# Exploring a minibinder against bacterial transketolase

The target is bacterial transketolase.

Target sequence: MKDAGFVSATVNQPGIEAQIRGIRENIIRAASTAGEGHIASAFSILDILYVLYHGILRHDPARPQDPQRDRFVLSKGHASLGIYGILAERGFFPKEELNTFASSSGRLGGHPDSRKVPGVEASTGSLGHGMPMAAGMALGLKIRASDSRVVCIVGDGECNEGAVWEAALLAAHHQLGNFTCIVDYNHSGDRALMLGDLSAKFRSFGWETTEIDGHDHEQIRAALEPRGGSVPRAIIANTIKGHGCKEMENNPAWHHKAPKAEELEALLAQLT

Starting binder sequence: NKELKKIARKAFKIYDEEKDLDKVTEYLKKALKKYYEDNDDDDDNDVDELYAYGYIYFGIMPGKREEAEKFFD

Predicted starting complex, target first:
């Protein structure tokens, strides 16, 4: 039975902020246990991942190979803890498995492996070919008349790679309206002036382009709403590397550092 | 996967000779359908049919073919 009104008296329940903080905690603990991991890179995209897996992408953790699923490709594969954290939260595998991150006996490697990890669509490295693979997935879905969509996150550094622009040209040529590329733009504050150039590049390749705050869930959701049509979409997401942990935010000391055991509790206390 | 690599190489040759992506797609629909039907019970590490299209189309650009073939490793 549908309740006819808003139930404001229940708004004190833990919500989205608490769920995301929990994912950040799981990521930090996994990296600390392993002695490695790109936490700051994972945190820059976590809000985007949360929105994708909570209301945008069709997926079923019990059936990770469902033919009608939407596909997500993390082209910046070194941010693997981000995708592992959200997949575990969604139930693709038990959260306890995160404790095996980077273990020689586990399947959660430093970069995602589609043959080993439920919910990972493509095996990608630090500067992988994720965007061409994602464009190919979108083309395959179009050839088979599927209504599934493909979303890819690329790093802003990947946009210096010719393969990204070759994929962009082909996506526009094949009218891949089912394909969205999100650029994780986690540069310094003044890099916002460069977003116009990146947007202009995608537009000149025949893409629709939107610029958003990559930590604003309403902007993320609006940019990702299904629209139909034949034009691929580029979303330039302004993000903060290390977002959600004050010590890590825009701090190069944390770009490649995993927390030591003695640092862990202080970092956890900073999570927002 | 040697068989998927052979399919990719033939698709590249068709493009080089015809310069027509529709001809490549026509070939791929037939070749990939047959490959995946013949290998329906083989679930060890084979590339999903949908992704095979993407990997092959990535390699249509000259200079990227060796890299595209590695996607089938």
């Amino acid at each position: 039975m549908k309740d006819a009104g808003f139930v404001s008296a229940t708004v004190n329940q833990p919500g989205i902020e608490a769920q995301i903080r929990g994912i950040r905690e799981n990521i930090i603990r996994a990296a600390s246990t392993a002695g490695e991991g790109h936490i700051a890179s994972a945190f820059s995209i976590l809000d985007i991942l949360y929105v994708l897996y909570h209301g945008i992408l069709r997926h079923d953790p019990a059936r990770p190979q469902d033919p009608q699923r939407d596909r997500f490709v993390l082209s910046k594969g070194h941010a693997s803890l981000g995708i592992y954290g959200i997949l575990a939260e969604r139930g693709f595998f038990p959260k306890e498995e995160l404790n095996t991150f980077a273990s020689s006996s586990g399947r959660l490697g430093g970069h995602p492996d589609s043959r080993k990890v439920p919910g990972v669509e493509a095996s990608t490295g630090s500067l992988g070919h994720g965007m061409p693979m994602a464009a190919g997935m979108a083309l395959g879905l179009k050839i088979r008349a599927s209504d599934s969509r493909v979303v890819c996150i690329v790093g802003d550094g990947e946009c210096n790679e010719g393969a990204v622009w070759e994929a962009a040209l082909l996506a526009a040529h094949h009218q891949l309206g089912n394909f969205t590329c999100i650029v994780d733009y986690n540069h310094s504050g003044d890099r916002a002036l460069m977003l116009g150039d990146l947007s202009a590049k995608f537009r000149s390749f025949g893409w629709e382009t939107t610029e958003i705050d990559g930590h604003d869930h309403e902007q993320i959701r609006a940019a990702l709403e299904p629209r139909g049509g034949s034009v691929p979409r580029a979303i330039i997401a302004n993000t903060i590397k290390g977002h959600g942990c004050k010590e890590m935010e825009n701090n190069p000391a944390w770009h490649h550092k995993a927390p030591k055991a003695e640092e862990l509790e202080a970092l956890l206390a900073q999570l927002t | 996967n040697k068989e998927l690599k052979k399919i990719a190489r033939k698709a590249f040759k068709i493009y080089d000779e015809e310069k027509d992506l529709d001809k490549v797609t026509e070939y791929l629909k037939k070749a990939l359908k047959k490959y995946y039907e013949d290998n329906d019970d083989d679930d060890d590490n084979d590339v999903d049919e949908l992704y095979a299209y993407g990997y092959i189309y990535f390699g249509i650009m000259p200079g990227k073919r060796e890299e595209a073939e590695k996607f089938f490793d």

Every structure and binding outcome here is computed rather than measured.

## Step 1

What happens if the binder takes L to Y at position 21, in helix 2, and L to V at position 50, in helix 3?

Result: Predicted affinity rises sharply, and this design becomes the baseline. L21 has no steady partner, whereas Y21 hydrogen-bonds to target E166 and rests against L170, suiting both its hydroxyl and its ring. V50 keeps target L141 but trades G140 and R144 for R71 and M137. The binder shifts, gaining a hydrogen bond from its D22 to target H173 and a salt bridge from its D48 to target R71. Neither mutation can be credited alone.

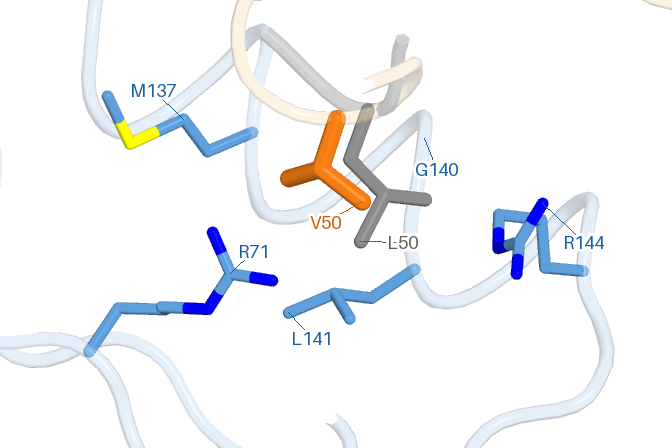
L to V at position 50, with the old side chain gray, the new one orange, and target R71, M137, G140, L141 and R144 blue. Each close-up shows one of several predicted models, with close polar atoms joined by dashes; the text goes by what most predictions agree on, which may be fewer bonds.

## Step 2

How does helix 2 respond to Y to I at position 21 and D to Y at position 22?

Result: The variant scores far below the baseline. I21 still meets target L170 but has no hydroxyl to offer E166. Y22 keeps a hydrogen bond to target H173 and adds contact with H174, yet binder E49 loses its salt bridge to target R144. The added packing apparently cannot repay the lost polar contacts.

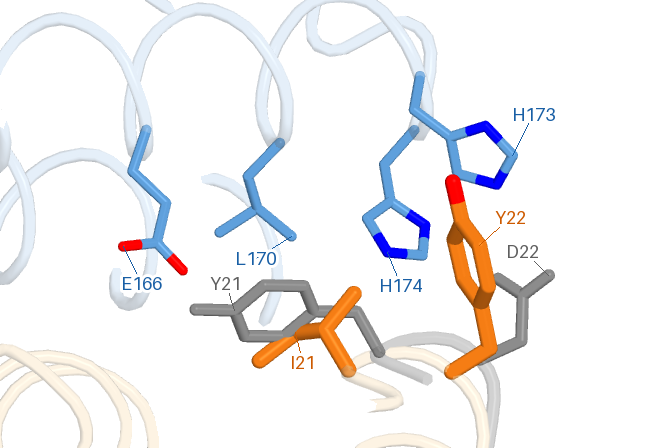
Y to I at position 21 and D to Y at position 22, with target E166, L170, H173 and H174.

## Step 3

What follows from T to K at position 25, in helix 2, and D to V at loop position 48?

Result: The pair is predicted to be severely damaging. In the baseline, T25 lies against target H174 and D48 pairs with target R71. Valine cannot form that salt bridge, and lysine may be too long for the threonine's place. These are inferences, since the variant cannot be placed reliably on the target.

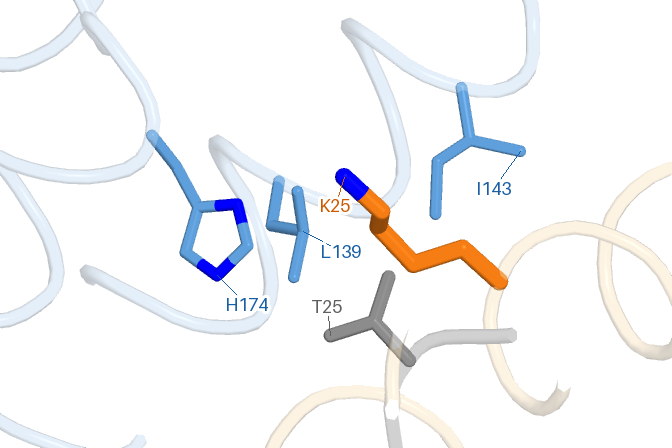
T to K at position 25, with target L139, I143 and H174.

## Step 4

Where does the design rank with Y to E at position 53, in helix 3, and D to G at position 73, the chain's end?

Result: It ranks far lower, and its placement is uncertain. Baseline Y53 covers target G140 and I143, while D73 only grazes target R115. Putting a charge where a ring covers nonpolar surface seems the likelier cost, though the mutations are not tested separately.

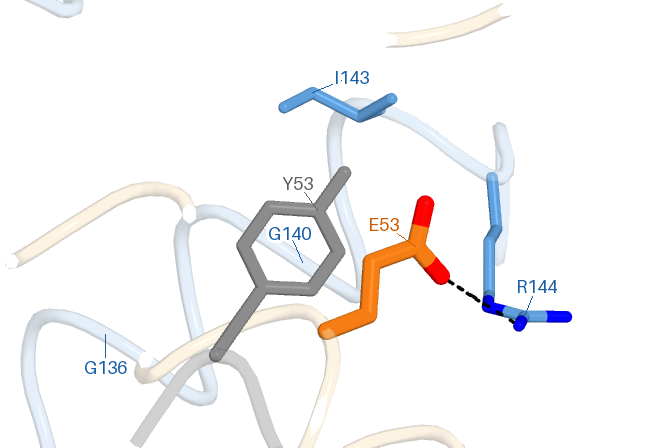
Y to E at position 53, with target G136, G140, I143 and R144.

## Step 5

What about M to K at position 61, in helix 3, with F to H at position 72, in helix 4?

Result: Predicted affinity falls steeply, and no dependable binding arrangement emerges. Baseline M61 nestles among target P132, E166, A167 and L170, while F72 just brushes target R115. Lysine might seem a partner for target E166, but the site is largely nonpolar, and burying a charge there is probably costly.

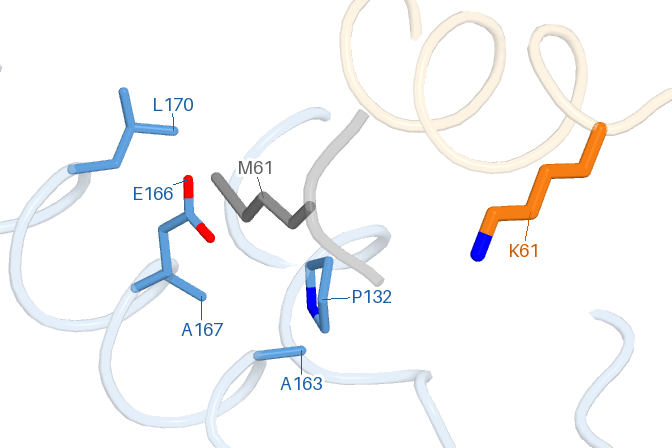
M to K at position 61, overlaid on the baseline pose, with target P132, A163, E166, A167 and L170.

## Step 6

Within helix 3, what do V to L at position 50 and M to L at position 61 do?

Result: They are expected to hurt greatly. L50 returns to target G140 and R144, giving up R71 and M137. L61 keeps target P132 and E166 and gains A163, but misses A167 and L170. Both mutations preserve hydrophobic character, which suggests that shape and reach matter too.

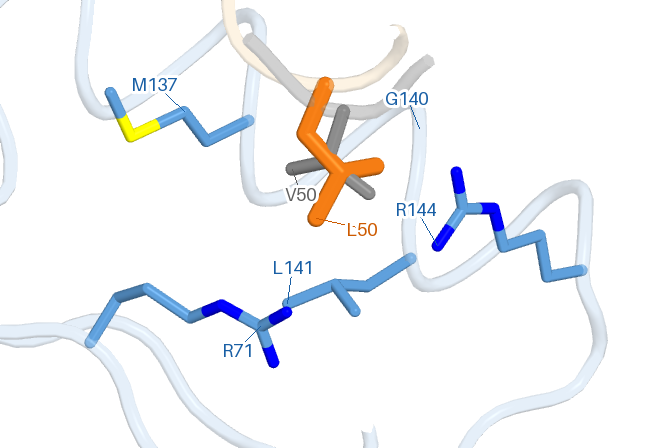
V to L at position 50, with target R71, M137, G140, L141 and R144.

## Step 7

How does the same helix fare with G to F at position 54 and P to S at position 62?

Result: The design ranks far lower than the baseline. G54 lightly meets target P132, M133, G136 and M137, whereas F54 presses against target A122, M133 and M137. S62 retains only a trace of proline's contact with target H129, P132 and A163. Binder D48 switches its salt bridge from target R71 to R144, which binder E49 releases. The ring may be wedging apart closely fitted helices.

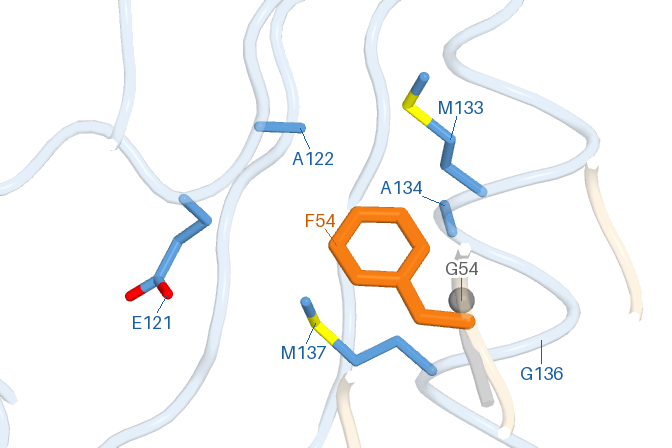
G to F at position 54, with target residues including A122, M133, G136 and M137.

## Step 8

What if G to L at position 54 accompanies K to Q at position 64, in the loop after helix 3?

Result: The combination scores far below the baseline. L54 contacts only target M133, and Q64 loses lysine's contact with target H129. Binder D48 and V50 both release target R71. That loss accompanies both larger residues at position 54, suggesting there is little room.

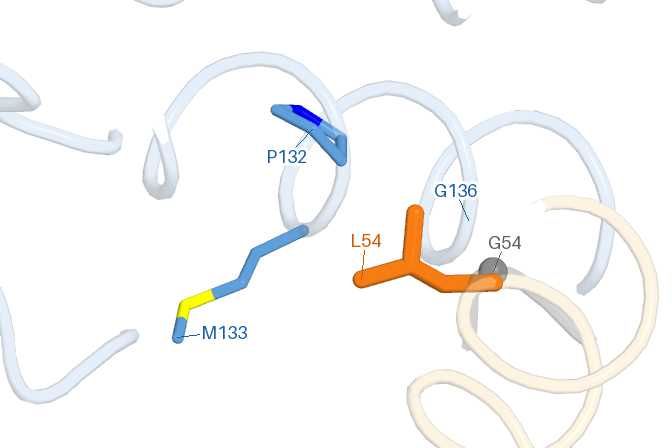
G to L at position 54, with the old binder superimposed on the new pose, near target P132, M133 and G136.

## Step 9

In helix 4, what is the effect of K to N at position 70 and F to M at position 72?

Result: The pair is predicted to be tolerated, ranking about level, and the baseline stays. Both positions only skim target R115 before and after, so there is probably little to gain or lose.

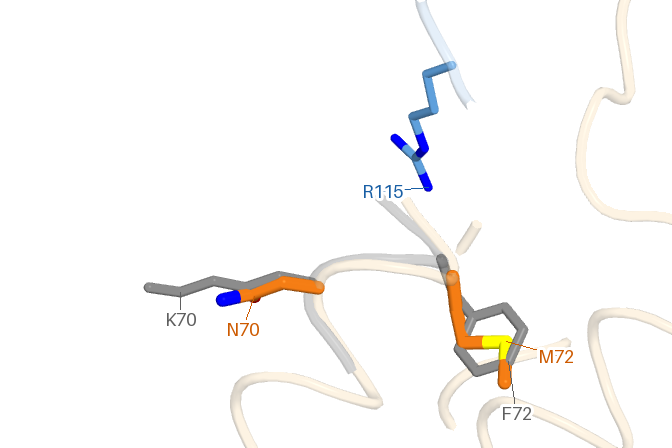
K to N at position 70 and F to M at position 72, beside target R115.

## Step 10

What comes of V to L at position 50 with P to G at position 62, both in helix 3?

Result: Predicted affinity falls. L50 contacts target M137, G140, L141 and R144 but leaves R71, which also loses its salt bridge to binder D48. G62 has no steady partner and may loosen the helix. Leucine at position 50 misses target R71 every time, hinting that valine seats this end better.

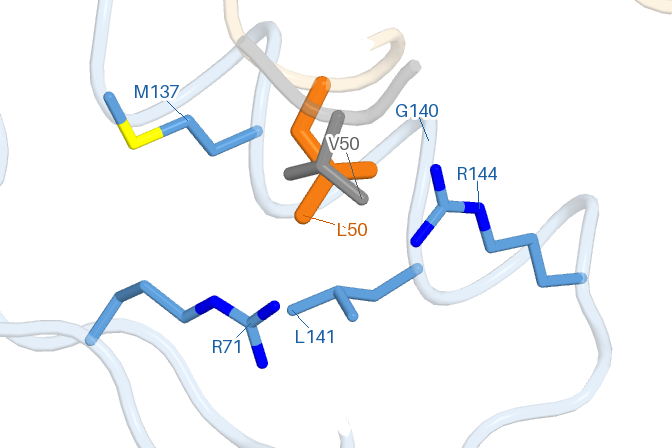
V to L at position 50, among target R71, M137, G140, L141 and R144.

## Step 11

How does helix 4 take F to I at position 71 and F to I at position 72?

Result: The change is expected to hurt. The backbone hydrogen bond between binder F71 and target R115 disappears, as does the faint contact from position 72. Isoleucine branches close to the backbone and may reshape the helix end.

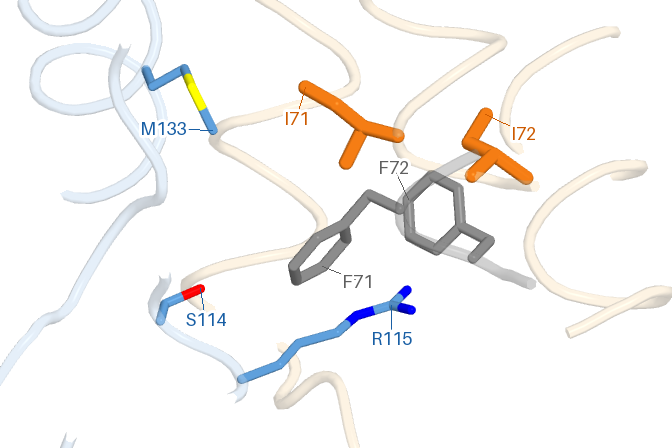
F to I at positions 71 and 72, with target S114, R115 and M133.

## Step 12

What should we expect from T to V at position 25, in helix 2, and D to W at terminal position 73?

Result: The variant ranks far lower. V25 is close to threonine in size but lacks its hydroxyl, and contact with target H174 fades. W73 gains a backbone hydrogen bond to target R115. Elsewhere, binder Y21 loses packing against target E166, and binder Y51 loses hydrogen bonds to target R69 and E121. These indirect losses may outweigh the gain.

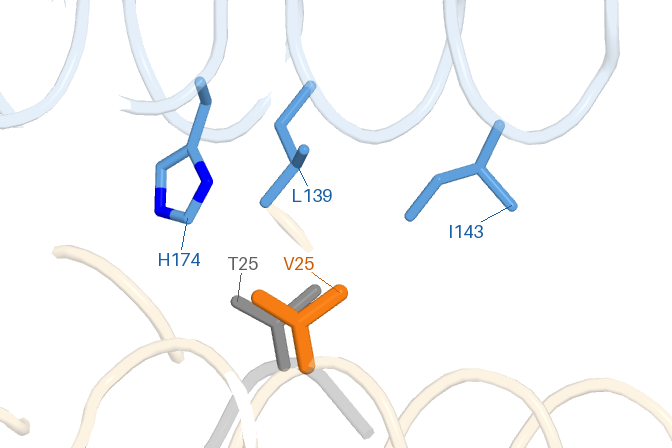
T to V at position 25, with target L139, I143 and H174.

## Step 13

What happens with Y to T at position 51, in helix 3, and K to M at loop position 64?

Result: The design scores above the baseline and replaces it. Y51 hydrogen-bonds to target R69 and E121 and leans on M137, while the smaller T51 bonds to target R71, already the partner of binder D48 and V50. M64 keeps contact with target H129 without lysine's charge. Either the added hold on that arginine or the neutral side chain could explain the gain.

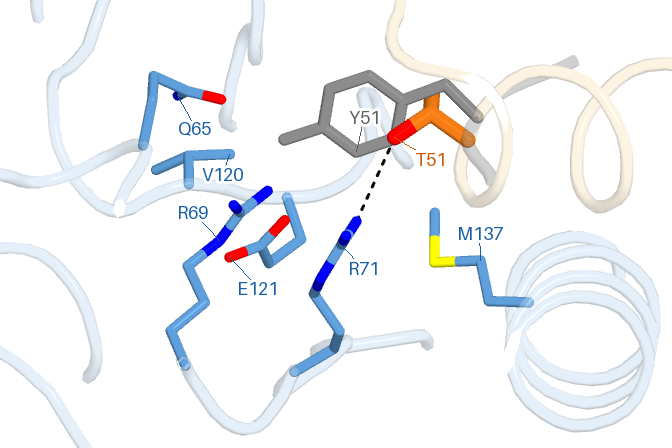
Y to T at position 51, with target residues including R69, R71, E121 and M137.

## Step 14

And what of P to A at position 62, in helix 3, with R to Y at position 65, in helix 4?

Result: Predicted affinity rises, and both mutations are kept. In the current baseline, P62 no longer has a steady partner, and A62 only grazes target A163. Position 65 makes no steady contact before or after, though binder Y55 gains contact with target M133. The contacts explain little here; alanine may simply suit the helix better.

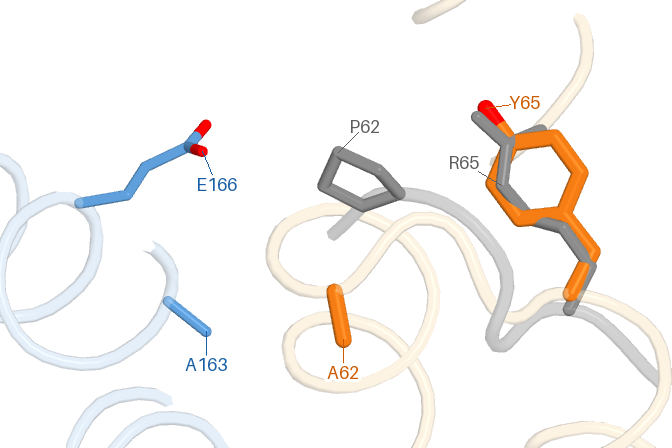
P to A at position 62 and R to Y at position 65, with target A163 and E166.

## What this target wants

The best design comes from step 14 and ranks far higher than the start, with a confidently predicted interface. It carries Y21, V50, T51, A62, M64 and Y65.

Final sequence: NKELKKIARKAFKIYDEEKDYDKVTEYLKKALKKYYEDNDDDDDNDVDEVTAYGYIYFGIMAGMYEEAEKFFD

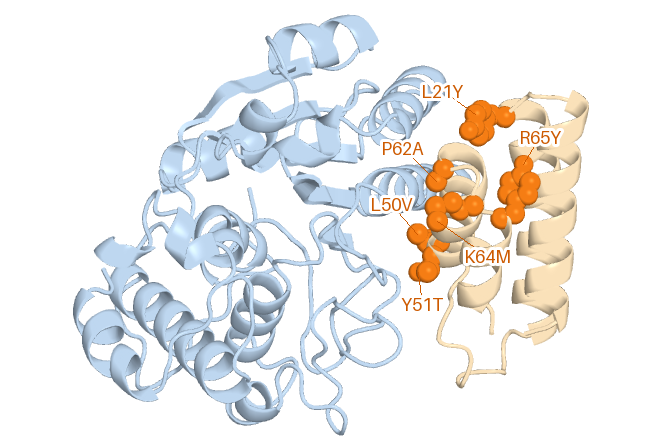
The final complex, with the target pale blue, the binder pale orange and side chains that differ from the start as orange spheres.

The predictions favor a nonpolar, closely fitted face on binder helix 3. Compact V50 meets target R71, M137 and L141; aromatic Y53 covers target G140 and I143; and long, neutral M61 reaches target A167 and L170. Binder Y55, Y57 and F58 extend this face, though they are never varied, and glycine appears to suit the tight space at position 54.

Around that face, they favor matched polar groups: binder Y21 with target E166, binder D22 with target H173, and binder T51 with target R71. The binder's acidic D48 and E49 meet target R69, R71 and R144. Toward the binder's end, they favor A62 and Y65 together, M64 against target H129, and F71 by target R115.

They disfavor bulk at binder position 54, charge at 53 or 61, leucine at 50, replacing T25, and losing the polar links to target E166 or R71. Because every step changes two residues, each of these single-position preferences remains an inference.